# Reshaping a nanobody against a DnaB-like domain

The target was a protein from an Acidobacteriota bacterium containing a DNA helicase DnaB-like N-terminal domain, and the sequence used may be just one domain of it. The site spanned helical surface and an adjoining loop, mixing hydrophobic and charged side chains.

Target: MDEAERHLSTAEMERSLLAALCASALDPQTHAEILERLAVHTYANPDHKVIFGALLKMPRASAQHIRETLSARLTLLGFPDIDVEPIFELAPPSPERIRTLLHQLSR

Starting nanobody: EVQLQESGGGLVQAGGSLRLSCAASGSISNVRQVGWYRQAPGKQREVVAVIVSSGIGEYVDSVKGRFTISRDNAKNTVYLQMNSLKPEDTAVYYCNVIMKRRGRSSEWGKGTLVTVSS

Here is the predicted structure of the unmutated complex.
């Protein structure tokens, strides 16, 4: 196991879970668990909180639709300057990795 | 720097339609996003619709299904088709480019007044 992966900052964990929400391959239960955790989470990166809010307003959009429109949705929320590319540049985490991240964010 | 000028406003009865135009002084083909905003008397300016470079439009809930944003790159123009207008749509309407990076400023035009009578 890579030591860097075991010691992600809170912001890095947030980014990875947001990338998972933007990907097309999540089962509904895992998707719901991410939503529940991120809804109560105290964000280290405030841009990630806003990105999460935008994703909640995009009901089950495809990964391609999210990629094309997330920046516009952020503009509609009043945040035209948030850069979404860090979310899309990250490979979505595996289901095993997601479970680890959810446990780590629960404290 | 791209300069934008709004036109097409006017007085219209509730239920009516108007098409607003946003003419750009330069090419908008490379502009990431263009937004339509409105400001009612005594209220803050609010975004109502955004068009991305691919041509996809996104809307706030209060105008979704009634307003359509579109662009014509050959004419360097963005449009806002407003249908089923309501008195609460009365405002000065503005268009502006939406910058990707912080620290850039966008200049507001004079806007175009839309008045919707009951």
């Amino acid at each position: 196991m890579d030591e860097a992966e075991r010691h992600l900052s809170t912001a890095e964990m947030e980014r990875s879970l947001l990338a998972a929400l933007c990907a097309s391959a999540l089962d509904p239960q895992t998707h719901a668990e991410i939503l529940e955790r991120l809804a109560v989470h105290t964000y280290a990166n405030p841009d990630h909180k806003v990105i999460f809010g935008a994703l909640l307003k995009m009901p089950r959009a495809s990964a391609q639709h999210i990629r094309e429109t997330l920046s516009a949705r952020l503009t509609l929320l009043g945040f035209p300057d948030i850069d979404v590319e860090p979310i899309f540049e990250l490979a979505p985490p595996s289901p095993e990795r997601i479970r680890t991240l959810l446990h780590q964010l629960s404290r | 720097e791209v300069q934008l000028q709004e036109s097409g406003g006017g007085l219209v009865q509730a239920g009516g339609s108007l098409r607003l135009s946003c003419a750009a002084s330069g090419s908008i083909s490379n502009v990431r996003q263009v937004g339509w905003y409105r400001q009612a008397p005594g209220k803050q300016r609010e975004v109502v619709a955004v068009i991305v470079s691919s041509g996809i439009g996104e809307y706030v809930d209060s105008v979704k299904g009634r307003f359509t944003i579109s662009r014509d790159n050959a004419k360097n123009t963005v449009y806002l088709q407003m249908n089923s207008l309501k008195p609460e749509d009365t405002a000065v309407y503005y268009c502006n480019v939406i910058m990707k990076r912080r620290g850039r400023s966008s200049e507001w035009g004079k806007g175009t007044l839309v008045t919707v009578s009951s």

All structures and changes in binding described here came from computation, not experiment. Numbering is sequential along each chain rather than an antibody scheme. Residues named from 65 to 89 belong to the target, and all others to the nanobody.

Initially, Arg32 and Gln33 in CDR1 hydrogen-bonded to the target around Ser71. CDR2 covered the helical surface from Glu68 to Leu76, framework Val47 touched Leu76, and Ile98 in CDR3 lay against Thr75 and Pro80. Each variant was compared with the template, meaning the best design so far.

## CDR2 and the target's Ala72 and Arg73

The first variant combined Val52Trp, Glu58Pro and Tyr59Phe, all in CDR2, and was predicted to impair binding greatly. Glu58 had packed against Thr69, Ala72 and Arg73 and formed a salt bridge with Arg73, whereas Val52 and Tyr59 only grazed the target. No reliable complex emerged, but proline cannot supply that charge, and tryptophan may have been too bulky.

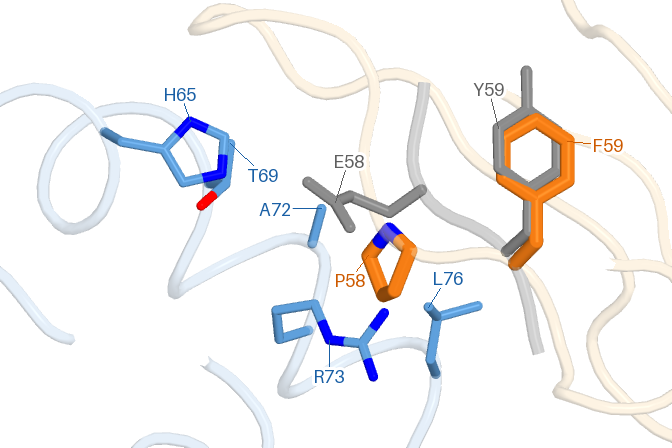
Glu58Pro and Tyr59Phe near Thr69, Arg73 and Leu76, with the designs superimposed, old side chains gray, new ones orange and target residues blue. In every panel, a dashed line is a polar contact in that particular model; the text goes by what most predictions agree on, which may be fewer bonds.

Gln33Tyr, Glu58Tyr and Ile98Leu together also brought a large predicted loss, leaving the nanobody's placement uncertain. Gln33 had hydrogen-bonded to Ser71 and Thr75, and Ile98 had packed on Thr75 and Pro80. A rigid ring at 33 might not reproduce those bonds, and tyrosine at 58 offered Arg73 no countercharge.

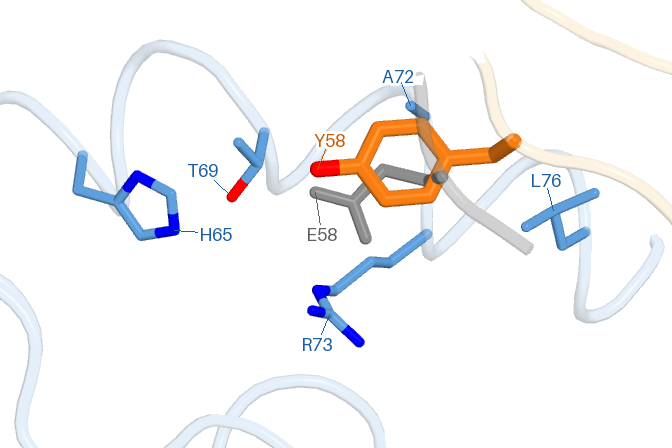
Glu58Tyr beside the target's Thr69, Ala72 and Arg73.

With Val50Tyr, Glu58Asp and Lys100Tyr, predicted binding fell sharply, again without a trustworthy structure. Val50 had nestled against Ala72, Thr75 and Leu76, where tyrosine may not fit. Aspartate kept the charge at 58 but shortened its reach. Lys100, in CDR3, had no consistent contact to lose.

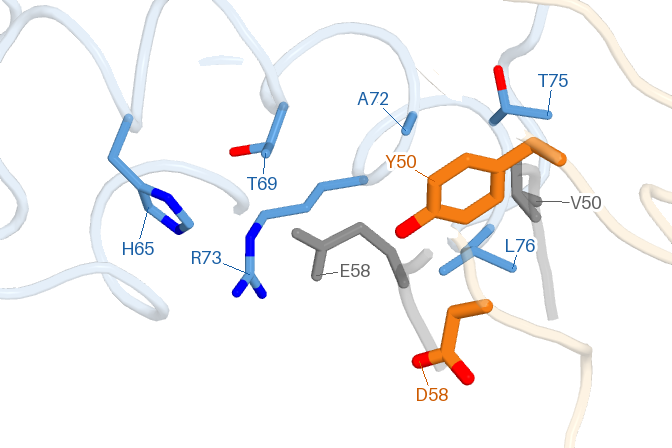
Val50Tyr and Glu58Asp with Ala72, Arg73, Thr75 and Leu76.

Glu58Lys, Tyr59Glu and Arg102Met were predicted to weaken binding severely, and no dependable arrangement was found. Arg102, in CDR3, had made no lasting contact, and Tyr59 only brushed Leu76. The likeliest problem was a positive lysine facing Arg73, turning attraction into repulsion.

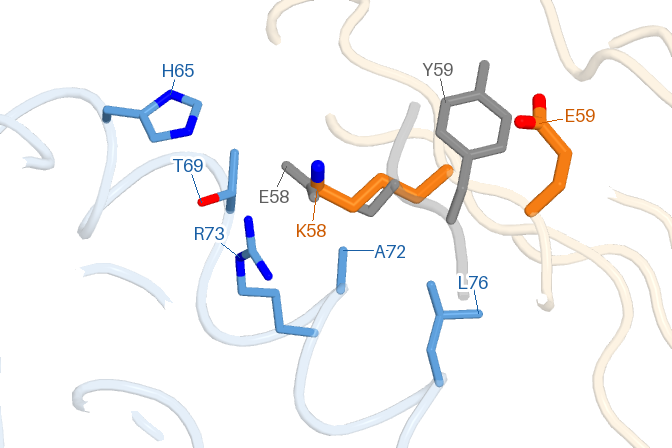
Glu58Lys and Tyr59Glu near Arg73 and Leu76.

## CDR1, CDR3 and the target's Ser71 and Thr75

A variant carrying Gln33Met, Tyr59Phe and Ile98Glu was predicted to impair binding. Methionine packed on Ser71 and Ala72 but lacked glutamine's hydrogen bonds. Glu98 traded packing on Thr75 and Pro80 for a hydrogen bond to Thr75, Phe59 still just skimmed Leu76, and Glu58 lost touch with Thr69. The polar and nonpolar side chains at 33 and 98 had swapped roles, apparently unprofitably.

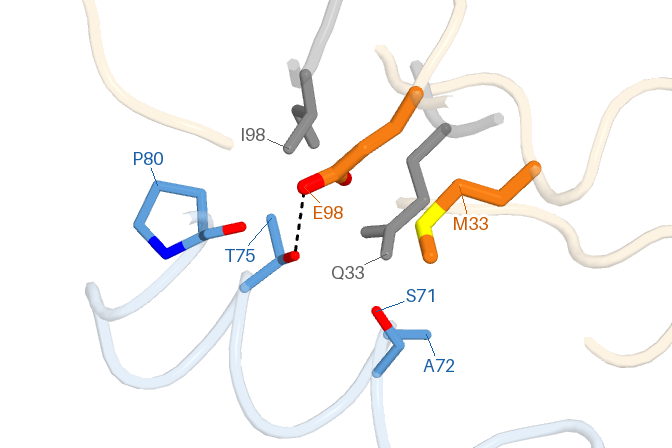
Gln33Met and Ile98Glu around Ser71, Ala72, Thr75 and Pro80.

Gln33Asn, Ile56Ser and Met99Lys lowered predicted binding, and the complex could not be modelled with confidence. Asparagine may have been too short for Gln33's bonds, while serine offered less surface than Ile56 had laid against Glu68 and Thr69. Met99 had not consistently touched the target.

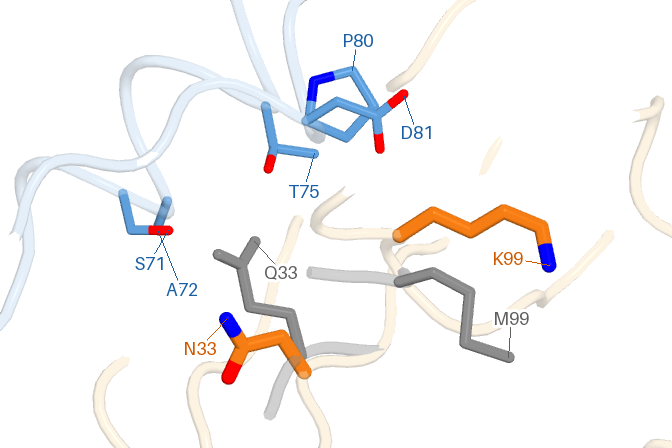
Gln33Asn and Met99Lys near Ser71, Thr75 and Asp81, with the designs superimposed.

The combination of Asn30Gly, Gln33Glu and Ile98Val was predicted to improve binding and became the template. Glutamate, as long as glutamine, kept hydrogen bonds to Ser71 and Thr75, packed on Ser71 and Ala72, and bonded to the backbone of Ala72 instead of Ser71. Val98 retained only Thr75, and CDR1 position 30 stayed out of steady contact. Elsewhere, Arg32 gained a salt bridge with Glu85, and Lys100 gained hydrogen bonds to Ser71. This richer polar network plausibly helped, though no single replacement could be credited.

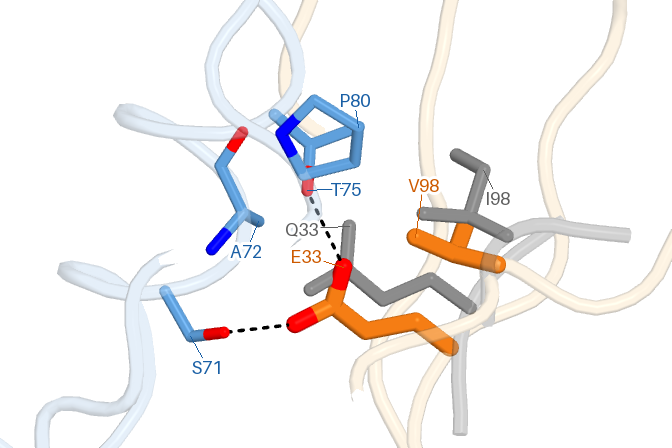
Gln33Glu and Ile98Val with Ser71, Ala72, Thr75 and Pro80.

On this template, Gly30Asn, Glu33Asp and Lys100Gly impaired predicted binding. Asn30 made no stable contact, and Asp33, one carbon shorter than glutamate, scarcely reached Ser71. Glycine removed Lys100's hydrogen bonds to Ser71, Thr75 and the Pro80 backbone. The Arg32 salt bridge and some CDR2 packing also disappeared, suggesting a wider loosening.

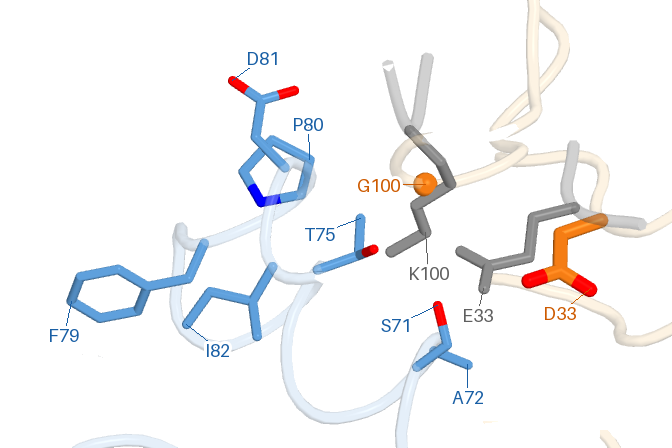
Lys100Gly and Glu33Asp near Ser71, Thr75 and Pro80.

Glu33Lys, Ile56Tyr and Glu58Leu were likewise predicted to reduce binding. The nanobody shifted. Lys33 still hydrogen-bonded to Ser71 and Thr75 but left Ala72, and Lys100 lost its bonds to Ser71 and Thr75. Tyr56 packed on His65 instead of Glu68, keeping Thr69. Leu58 touched Arg73 and Leu76, but packing probably could not substitute for the salt bridge.

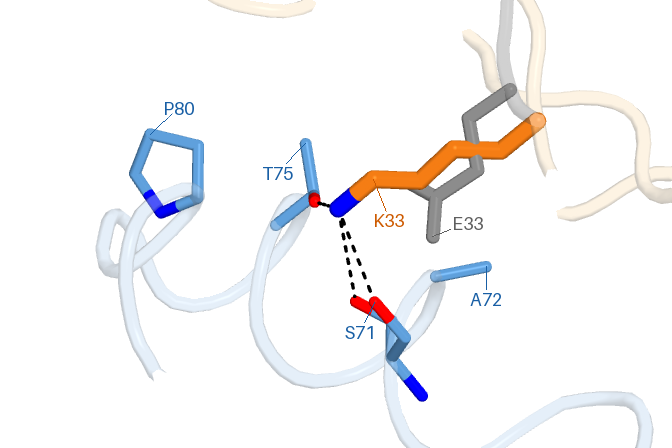
Glu33Lys facing Ser71, Ala72 and Thr75.

## The helical surface and its edges

For Arg32Lys, Val50Asn and Ser54Arg, the prediction was a steep drop in binding, with no credible complex. Arg32 had paired with Glu85, and Ser54 in CDR2 had hardly met Glu68. Asparagine put a polar amide against the largely nonpolar patch at Ala72, Thr75 and Leu76, where burying it would probably be costly.

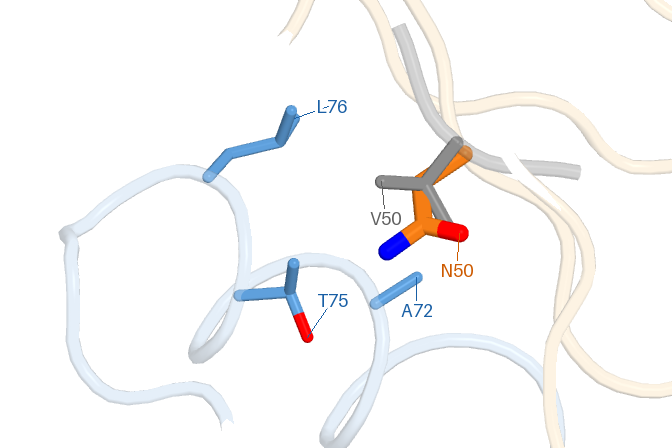
Val50Asn opposite Ala72, Thr75 and Leu76.

Glu33Asp, Ile56Phe and Tyr59Val were predicted to impair binding heavily. Aspartate again fell short of glutamate's hydrogen bonds. Phe56, like tyrosine before it, packed on His65 and Thr69 in a shifted complex, while Val59 remained marginal. Lys100 let go of Ser71, and Glu58 of Ala72. Both variants with a ring at 56 had moved, hinting that bulk there displaced the nanobody.

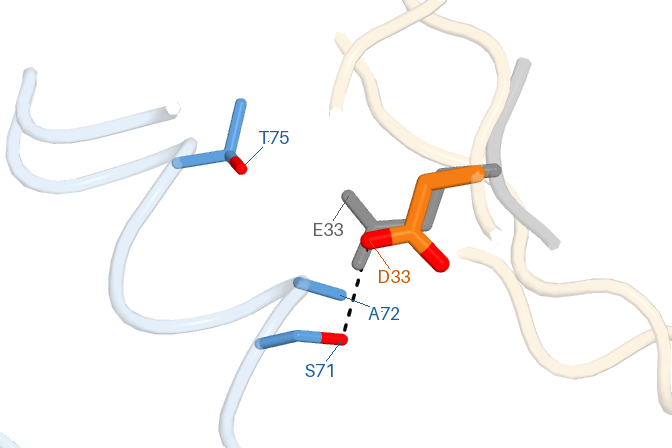
Glu33Asp with Ser71, Ala72 and Thr75.

Arg32Lys, Ile56Pro and Val98Leu led to weaker predicted binding. Lysine preserved the salt bridge with Glu85, but proline kept only Thr69 of isoleucine's two partners, and Leu98 made only glancing contact with Thr75 and Pro80. Val52 gained packing on Ala72, seemingly too little to offset Glu33 losing its packing and its bond to the Ala72 backbone.

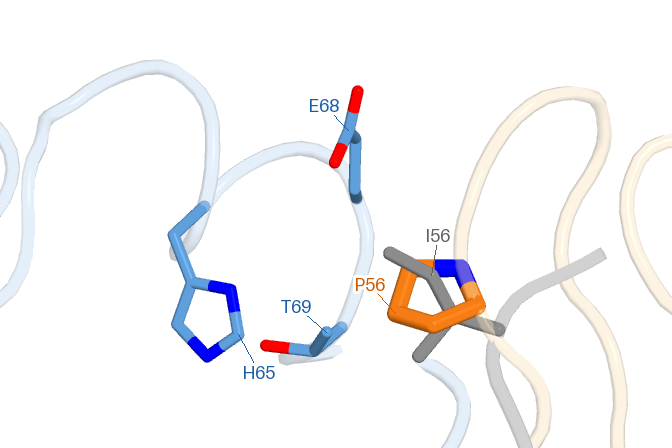
Ile56Pro near His65, Glu68 and Thr69.

Ser54Glu, Ile56Leu and Tyr59Phe, all in CDR2, produced a large predicted decline and no well-defined complex. Glutamate at 54 may have been repelled by nearby Glu68, and leucine's different branching may have disturbed packing on Glu68 and Thr69. The slight contact of Tyr59 with Leu76 explained little.

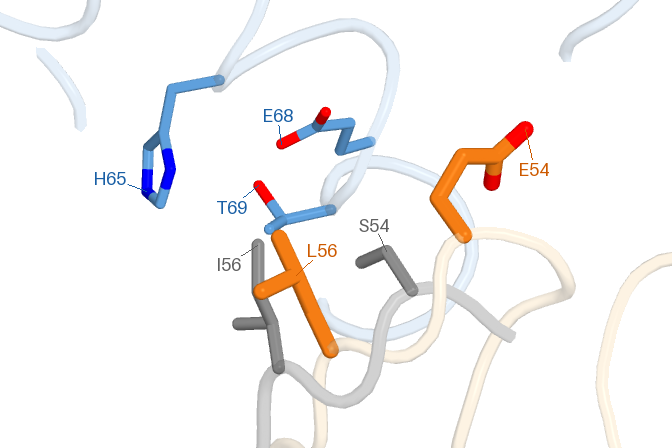
Ile56Leu and Ser54Glu beside His65, Glu68 and Thr69.

## CDR3 and the target's Pro80 to Glu89

Val52Thr, Val98Leu and Lys100Gly were predicted to improve binding, and this variant became the template. Thr52, like valine, only brushed Glu68 and Ala72. Leu98 packed on Pro80 as well as Thr75. Glycine gave up Lys100's contacts, while Arg32 left Glu85 to hydrogen-bond with Thr75 and the Pro80 backbone, and Arg101 in CDR3 gained packing on Asp83. Removing lysine may have made room for Arg32. Both Val98Leu and Lys100Gly had appeared in unfavorable variants, so any benefit seemed to depend on the accompanying residues.

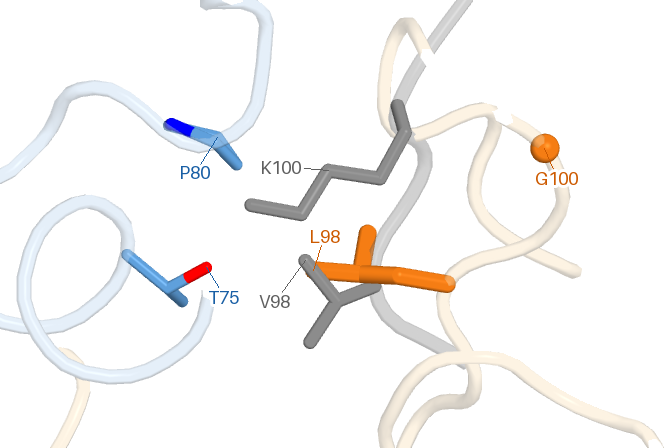
Lys100Gly and Val98Leu near Thr75 and Pro80, with the designs superimposed.

Adding Ser54Thr, Tyr59Arg and Arg102Val impaired predicted binding. Positions 54 and 59 stayed at the fringe. Arg102 had by now been hydrogen-bonding to the Asp81 backbone and packing on Asp83, whereas valine only grazed Asp81. Losing a long, positive side chain beside this acidic loop was the most plausible cause.

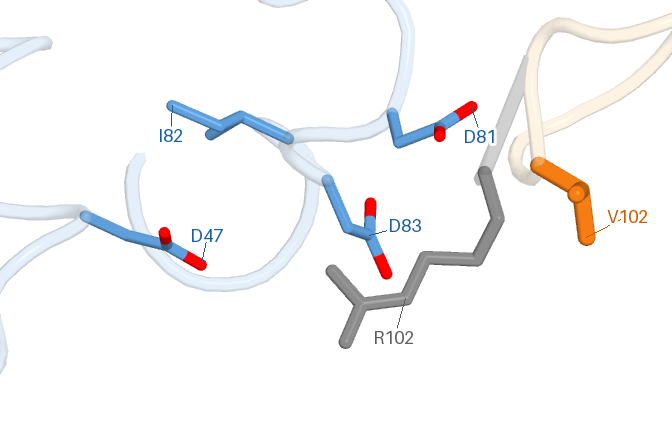
Arg102Val next to Asp81, Ile82 and Asp83.

Arg32Gln, Tyr59Leu and Arg101Ala were predicted to weaken binding greatly. Arg101 had formed salt bridges with Asp83 and Glu89 and packed on Asp83 and Glu85, but alanine kept only the Asp83 packing. Gln32 bonded to Ser71 instead of Thr75 and the Pro80 backbone, and Leu59 remained peripheral. Arg102 also lost packing on Asp83, and Glu58 on Ala72. Stripping two positive charges from near an acidic surface probably drove the loss.

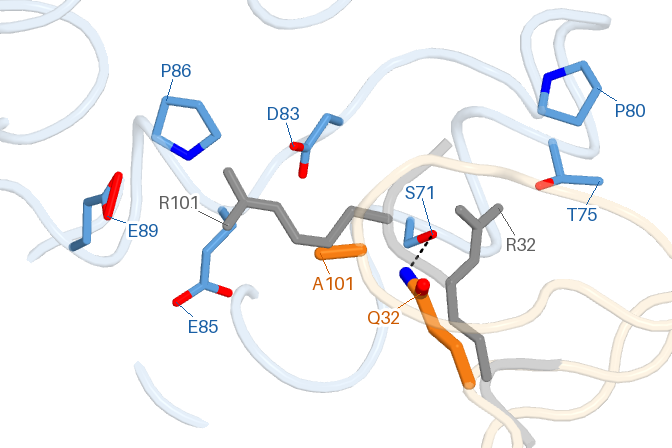
Arg101Ala and Arg32Gln with Thr75, Pro80, Asp83, Glu85 and Glu89.

## The interface as a whole

The best design carried Asn30Gly, Gln33Glu, Val52Thr, Ile98Leu and Lys100Gly relative to the start. It was predicted to bind far better than the starting nanobody, with moderate confidence in the modelled interface.

Final nanobody: EVQLQESGGGLVQAGGSLRLSCAASGSISGVREVGWYRQAPGKQREVVAVITSSGIGEYVDSVKGRFTISRDNAKNTVYLQMNSLKPEDTAVYYCNVLMGRRGRSSEWGKGTLVTVSS

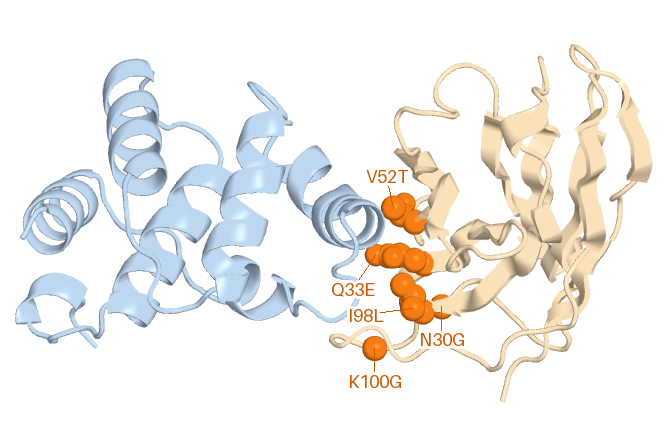
The final complex, with the target pale blue, the nanobody pale orange and side chains that differ from the start as orange spheres.

Because replacements came in groups, preferences at single positions remained inferences. The predictions favored a compact hydrophobic core: Val47 and Val50 against the target's Leu76, with Val50 also covering Ala72 and Thr75, Ile56 against Glu68 and Thr69, and an aliphatic residue at 98 against Thr75 and Pro80. Around it, they favored glutamate at 33 to reach Ser71 and Thr75, glutamate at 58 to pair with Arg73, and arginine at 32 to bond with Thr75 and the Pro80 backbone. Arginines at 101 and 102 suited the acidic stretch from Asp81 to Glu89, here alongside glycine at 100.

The predictions argued against shortening the side chain at 33 or 58, removing or reversing the charge at 58, placing bulky or polar residues at 50 or 56, and removing the arginines at 32, 101 and 102.